Designing a minibinder for a PemK/MazF family toxin

A phenylalanine on a strand stands out among the charged and polar side chains at this site on the target, a PemK/MazF family toxin from a type II toxin-antitoxin system of Bacteroidales.

The target sequence is: MVVSSVEQREIVEVPFIMPDGSILPHPALVISRNELQEDEDGMFYAVLISTKNHFPEYTIKIQDEWLNKPLGKQSFFITHLVNMFNVSDVMKRNNRFIKKNHFDEVIDVIINNIIG

The starting binder, 73 residues long, is: SEEEVERMVAEYRREFEAAMALLAAGRREEARARLEELMEKMRAFYLNSDVDSKALDKLLDEVYNALREYFGE

Modelled complex:
Amino acid sequence: MVVSSVEQREIVEVPFIMPDGSILPHPALVISRNELQEDEDGMFYAVLISTKNHFPEYTIKIQDEWLNKPLGKQSFFITHLVNMFNVSDVMKRNNRFIKKNHFDEVIDVIINNIIG
Amino acid sequence: SEEEVERMVAEYRREFEAAMALLAAGRREEARARLEELMEKMRAFYLNSDVDSKALDKLLDEVYNALREYFGE
Repeated sequence: MVVSSVEQREIVEVPFIMPDGSILPHPALVISRNELQEDEDGMFYAVLISTKNHFPEYTIKIQDEWLNKPLGKQSFFITHLVNMFNVSDVMKRNNRFIKKNHFDEVIDVIINNIIG
Repeated sequence: SEEEVERMVAEYRREFEAAMALLAAGRREEARARLEELMEKMRAFYLNSDVDSKALDKLLDEVYNALREYFGE
């Protein structure tokens, strides 16, 4: 089924381009406001999630309690990998969301460590 | 408040049960519409408030699983 929208604080599966050029599904946390998506024909920004912690300075270890349902493997927000997507890129929605106070903490990290 | 969240979750659970009763009665398209509307309402409540409720977490997943299992989504 074609995905027509996503929500801020939702974790969805999106295509990620690996260093070898292959494209694999990855979970990503939608960080942009829903208004952007409405105004720009499905555009949204998301922070990638990975089980790899290659750059610990830029990762946040995810706790199961932050989510309405856990991811199943120890995962990390990769806060320096903020990418633009379109809703048509979304491969899967699982009704998975981060709680508001922890979302705000992720945003603070992006602002302070990536943007400055 | 915690009491308001509990009240809302109880109402959503009743709506879920009503939708599933429609499905059991063979009113498939009505059940689908009710479940989709319910999902949208619960998402809005969850995402537009600072809700931390395990009961709501469970119900979100139950509605999702029903839609996937019975309607392929």

The binder faces the target mainly with its second and third helices. The second lies against target Phe97, while the third meets target loops bearing Asn68, Lys69, Asn94 and Asn95. Each round makes a replacement in the incumbent, the best design so far. All structures and outcomes here are computed predictions, and none has been checked by experiment.

Is the A44K variant predicted to bind worse than the starting design? No, they are comparable. Binder Ala44, on the second helix, has no steady target contact, whereas lysine forms a salt bridge with target Glu7. Binder Glu40 also ends up near Glu7, and that repulsion may offset the gain. The starting design remains the incumbent.

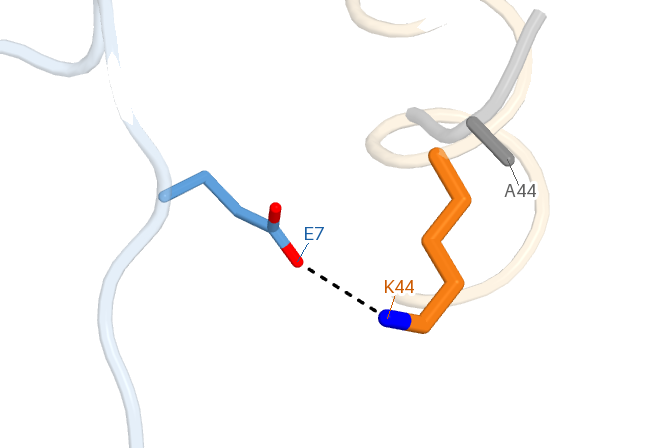
A44K beside target Glu7, with the old side chain gray, the new one orange and the target's residues blue. These views use one predicted model apiece and draw its polar contacts as dashes; some don't hold up in repeat predictions, and the text doesn't count them.

What does M39Q do to binding? It weakens predicted binding. Binder Met39, on the second helix, rests against target Asn95, and with glutamine the binder cannot be placed confidently. This spot may prefer a nonpolar side chain, and methionine stays.

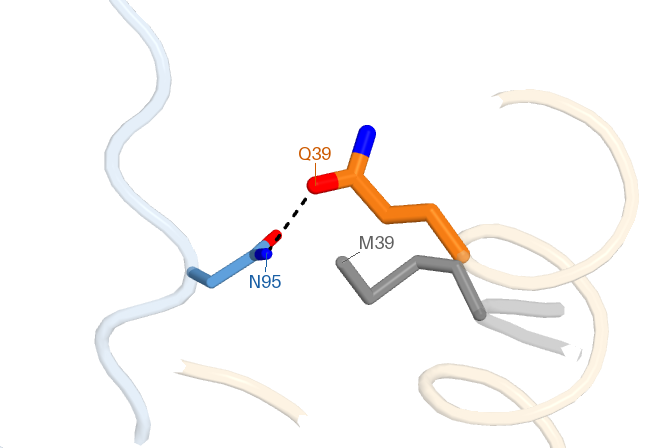
M39Q with target Asn95.

How should the L60N variant rank against the incumbent? Level with it in modelled binding. On the third helix, binder Leu60 hydrogen-bonds through its backbone to target Asn95, while asparagine bonds to the target backbone at Asn94 and Asn95. Binder Arg43 meanwhile exchanges its contacts with target Asn95 and Phe97 for a salt bridge to Glu10. Gains and losses appear to cancel, and leucine stays.

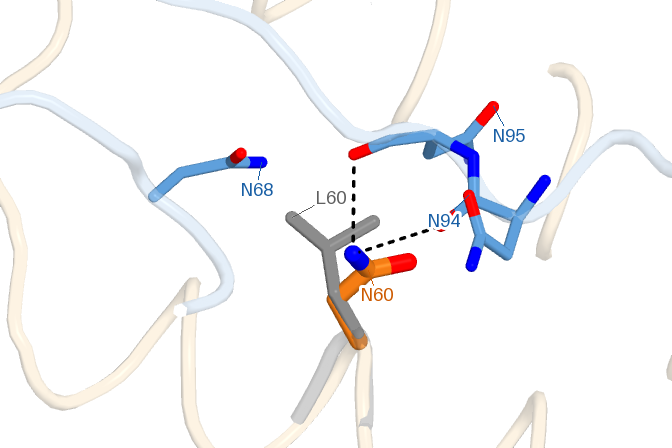
L60N near target Asn68, Asn94 and Asn95, with the old binder laid onto the new pose.

Would the R43W variant bind more weakly than the incumbent, or more strongly? More weakly, the prediction says. Binder Arg43, on the second helix, hydrogen-bonds to target Asn95 and lies against Phe97, despite the like charge of target Arg93 nearby. Tryptophan leaves the complex uncertain, perhaps because its rigid ring cannot copy arginine's flexible reach.

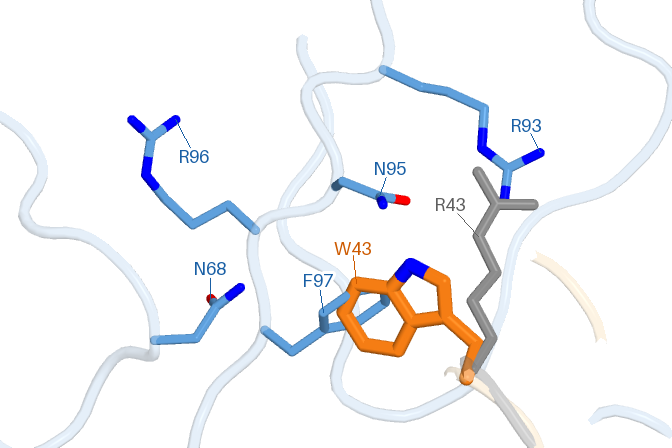
R43W laid onto the earlier pose, near target Arg93, Asn95 and Phe97.

Is R43Q likely to make the binder stickier? No, it is expected to be less sticky. Glutamine can donate hydrogen bonds, yet no reliable arrangement emerges. It may be too short to reach target Asn95 while covering Phe97, and arginine is retained.

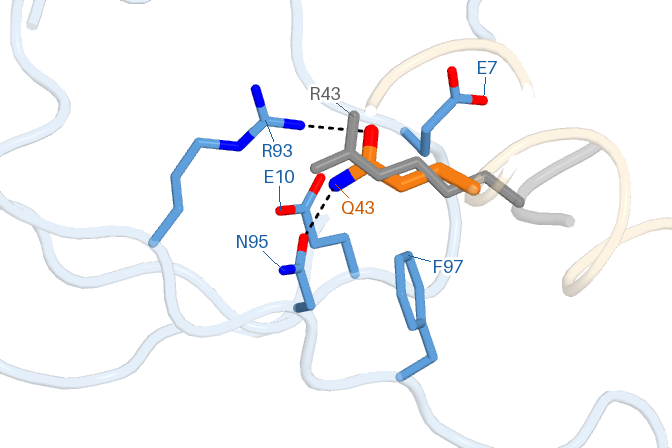
R43Q with target Arg93, Asn95 and Phe97.

Is the L47E variant worse at binding than the incumbent? Yes, it is predicted to be worse. Binder Leu47, on the second helix, nestles among target Glu7, Arg9 and Phe97, with a backbone hydrogen bond to Arg9. Glutamate gives no dependable placement, plausibly because a negative charge suits neither the aromatic ring nor Glu7.

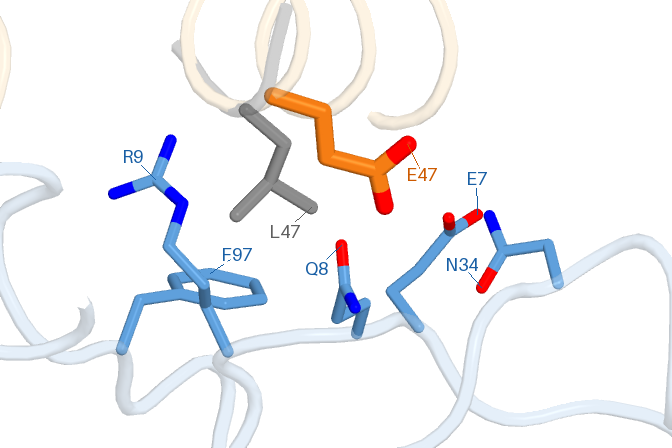
L47E laid onto the earlier pose, near target Glu7, Arg9 and Phe97.

What does Y64L do to binding? It greatly strengthens predicted binding, and this variant becomes the incumbent. Binder Tyr64, on the third helix, touches target Asn94 and Asn95 and hydrogen-bonds to Asn94. Leucine keeps only the packing against Asn94. Elsewhere, binder Arg43 settles against target Arg93 and binder Leu60 against target Asn95, where binder Met39 loosens. Binder Asp57 trades a salt bridge with target Lys99 for a hydrogen bond to target Asn68. The smaller side chain may let the helices seat better.

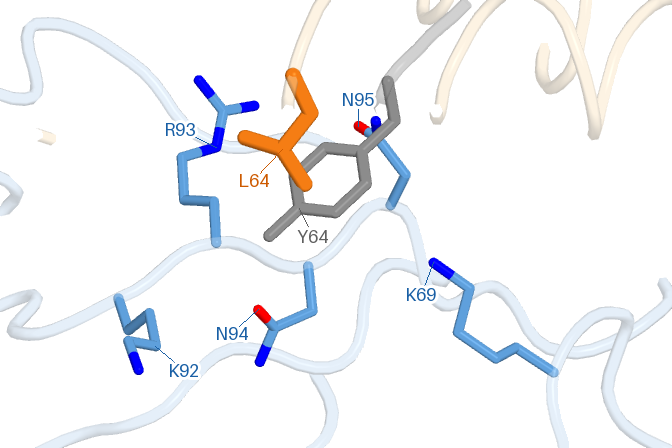
Y64L with target Arg93, Asn94 and Asn95.

Where should the L47A variant rank against the new incumbent? Below it in computed binding. Alanine keeps the contact with target Glu7 and the backbone bond to Arg9, but loses leucine's packing against Arg9 and Phe97. Other contacts shift too, though the missing nonpolar bulk is the likeliest cause.

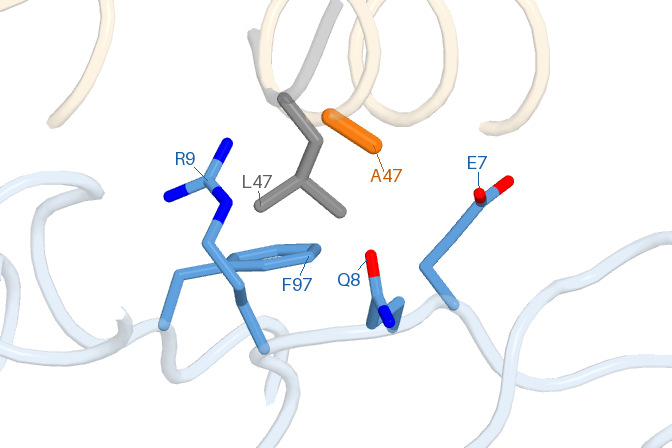
L47A with target Glu7, Arg9 and Phe97.

Would R68P make binding weaker or stronger? Weaker, as modelled. In the incumbent, binder Arg68 hydrogen-bonds to target Asn94 and the backbone of Arg93, although it sits near the positive target Lys92. Proline makes no lasting contact and may also distort the third helix, where it sits.

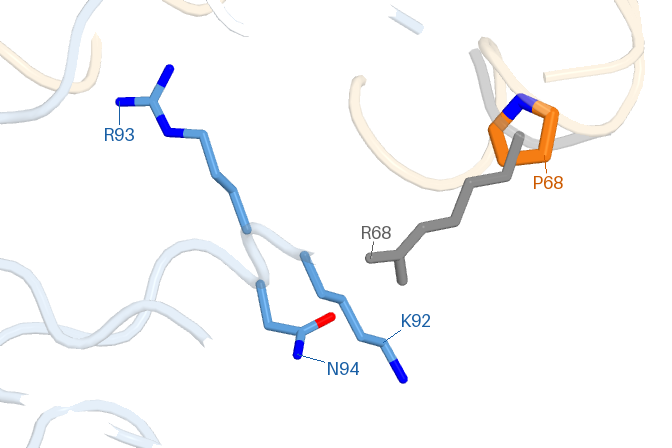
R68P with target Lys92, Arg93 and Asn94.

Is Y46S likely to make the binder stickier? No, it is predicted to be far less sticky. Binder Tyr46 extends from the second helix to lie against target Asn68 and Phe97. With serine the binder finds no convincing position, which suggests that a hydroxyl alone cannot stand in for the ring's broad surface.

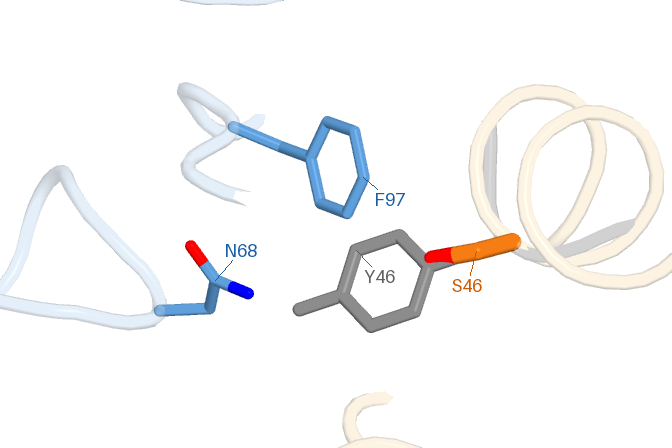
Y46S laid onto the earlier pose, near target Asn68 and Phe97.

Does the D61Q variant bind worse than the incumbent? Yes, far worse in the prediction. Binder Asp61, on the third helix, forms a salt bridge with target Lys69. Neutral glutamine cannot supply that pairing and the docking becomes uncertain, so the charge probably serves as an anchor.

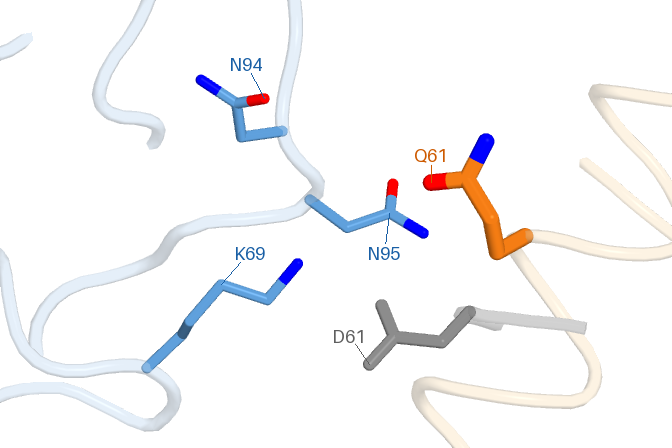
D61Q with target Lys69, Asn94 and Asn95.

What does R43Q do now that the binder carries Leu64? It sharply weakens predicted binding. Arginine here leans on target Arg93 and hydrogen-bonds to Asn95, while glutamine again yields no trustworthy complex. The need for arginine's length or charge seems to persist.

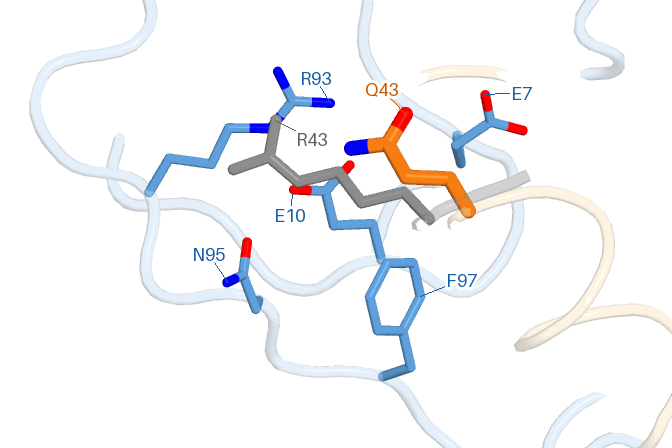
R43Q with target Glu10, Arg93 and Asn95.

How should the M39K variant rank against the incumbent? Far below it in modelled binding. Binder Met39 now only grazes target Asn95, so lost contacts do not explain why lysine leaves the placement unresolved. As with glutamine, a more polar side chain may be unwelcome here.

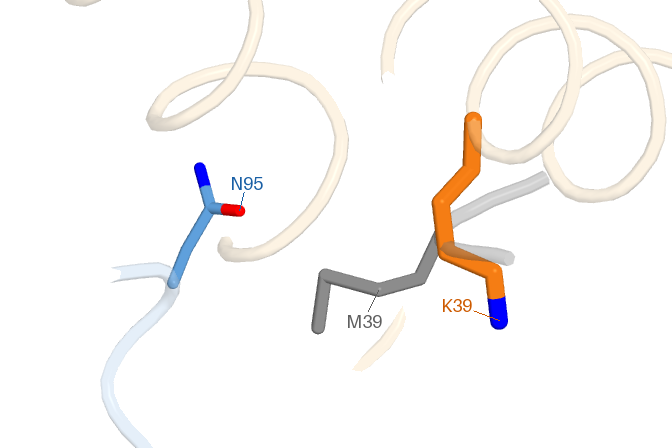
M39K with target Asn95.

Would the D52N variant bind more weakly or more strongly? Probably neither, as the predictions are roughly equal. In a binder loop, aspartate and asparagine alike merely brush target Lys99, so this charge appears to matter little. The incumbent keeps Asp52.

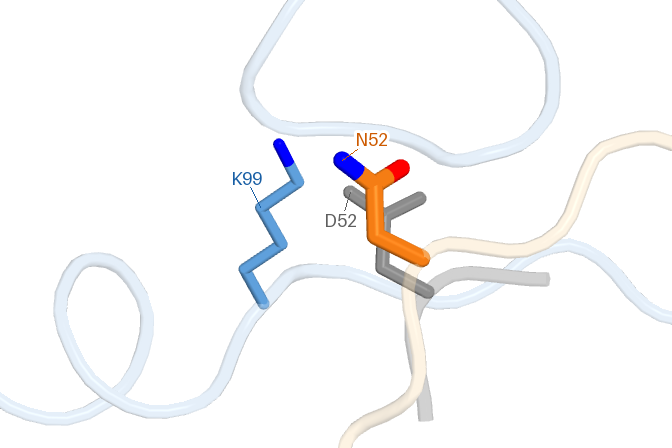
D52N with target Lys99.

Is L67V likely to make the binder stickier? Yes, it is expected to, and it joins Y64L in the incumbent. Binder Leu67, on the third helix, touches target Met1, whereas the smaller valine has no consistent target partner in this round. The contacts do not explain the gain.

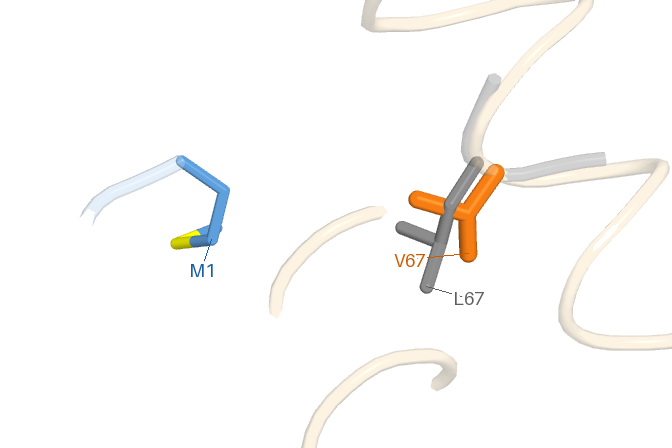
L67V with target Met1.

Is the R43S variant worse at binding than the incumbent? Yes, it is computed to be far worse. Binder Arg43 now lies against target Arg93 and Phe97 and still bonds to Asn95. Serine is presumably much too short to span them, and no clear binding arrangement is found.

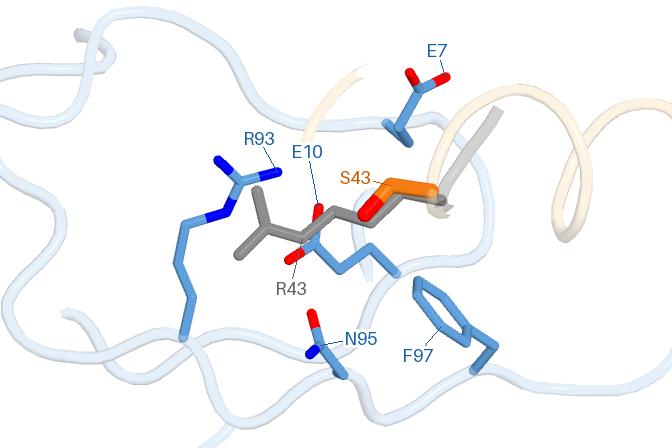
R43S laid onto the earlier pose, near target Arg93, Asn95 and Phe97.

What does L47D do to binding? It greatly weakens modelled binding. Leucine's fit against target Glu7, Arg9 and Phe97 gives way to an unreliable pose. Together with glutamate and alanine, the short, charged aspartate points to a need for nonpolar bulk.

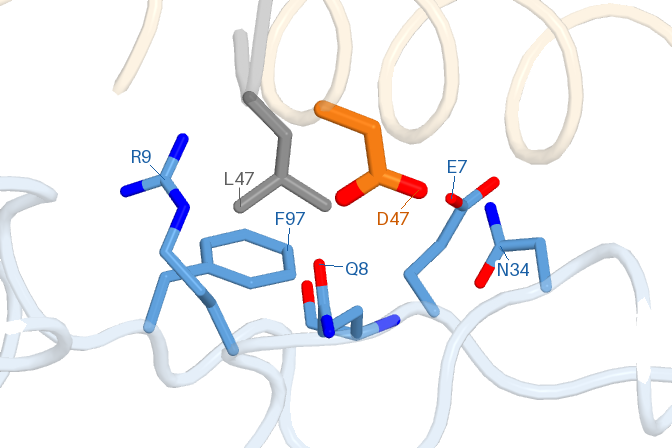
L47D laid onto the earlier pose, near target Glu7, Arg9 and Phe97.

Where should the R43E variant rank? Far below the incumbent in predicted binding. Glutamate could in principle attract target Arg93, yet the binder cannot be positioned with confidence. Arginine's packing and its hydrogen bond to target Asn95 apparently outweigh any repulsion.

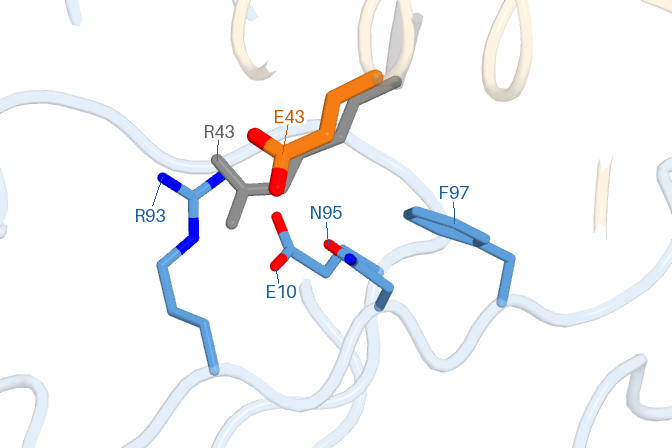
R43E laid onto the earlier pose, near target Glu10, Arg93, Asn95 and Phe97.

Would A44K, added to Y64L/L67V, make binding weaker or stronger? Stronger, by prediction, and the replacement is kept. Alanine hardly reaches target Glu7, while lysine forms a salt bridge with it, and binder Glu73 gains contact with target Met1. The same bridge brings no net benefit in the starting design, so its value seems to depend on the surrounding interface.

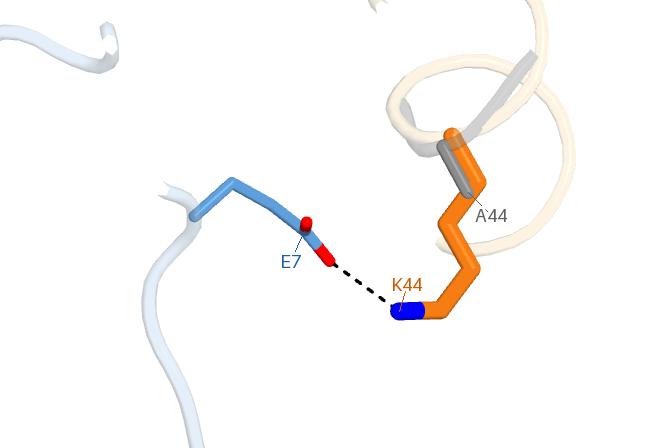
A44K with target Glu7.

The best design overall is A44K/Y64L/L67V, which has a confidently modelled interface and is predicted to bind far better than the start. Its sequence is: SEEEVERMVAEYRREFEAAMALLAAGRREEARARLEELMEKMRKFYLNSDVDSKALDKLLDEVLNAVREYFGE

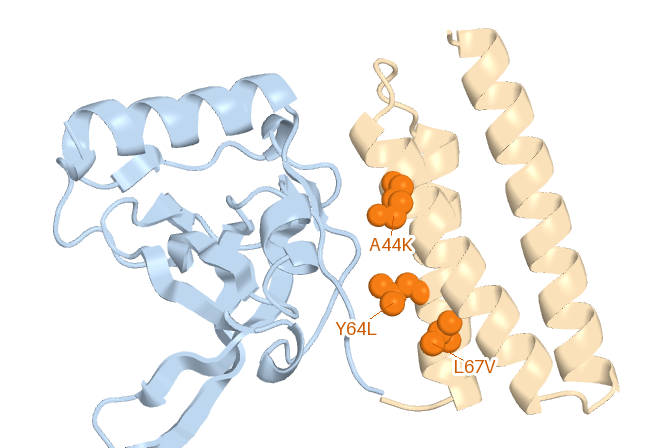
The final complex, with the target pale blue, the binder pale orange and the side chains of A44K/Y64L/L67V as orange spheres.

The predictions favor a binder that surrounds target Phe97 from its second helix, using a long arginine at 43 that also bonds to target Asn95, an aromatic ring at 46 and a bulky nonpolar side chain at 47. On the third helix they favor an acid at 61 for target Lys69 and an arginine at 68 for target Arg93 and Asn94. They prefer leucine to tyrosine at 64 and valine to leucine at 67, and with those in place, a lysine at 44 facing target Glu7.

Binder positions 52 and 60 accept asparagine without predicted benefit. The predictions argue against glutamine or lysine at 39, serine at 46, acids or alanine at 47, glutamine at 61, proline at 68 and every replacement tried for Arg43, even though it sits beside a like charge.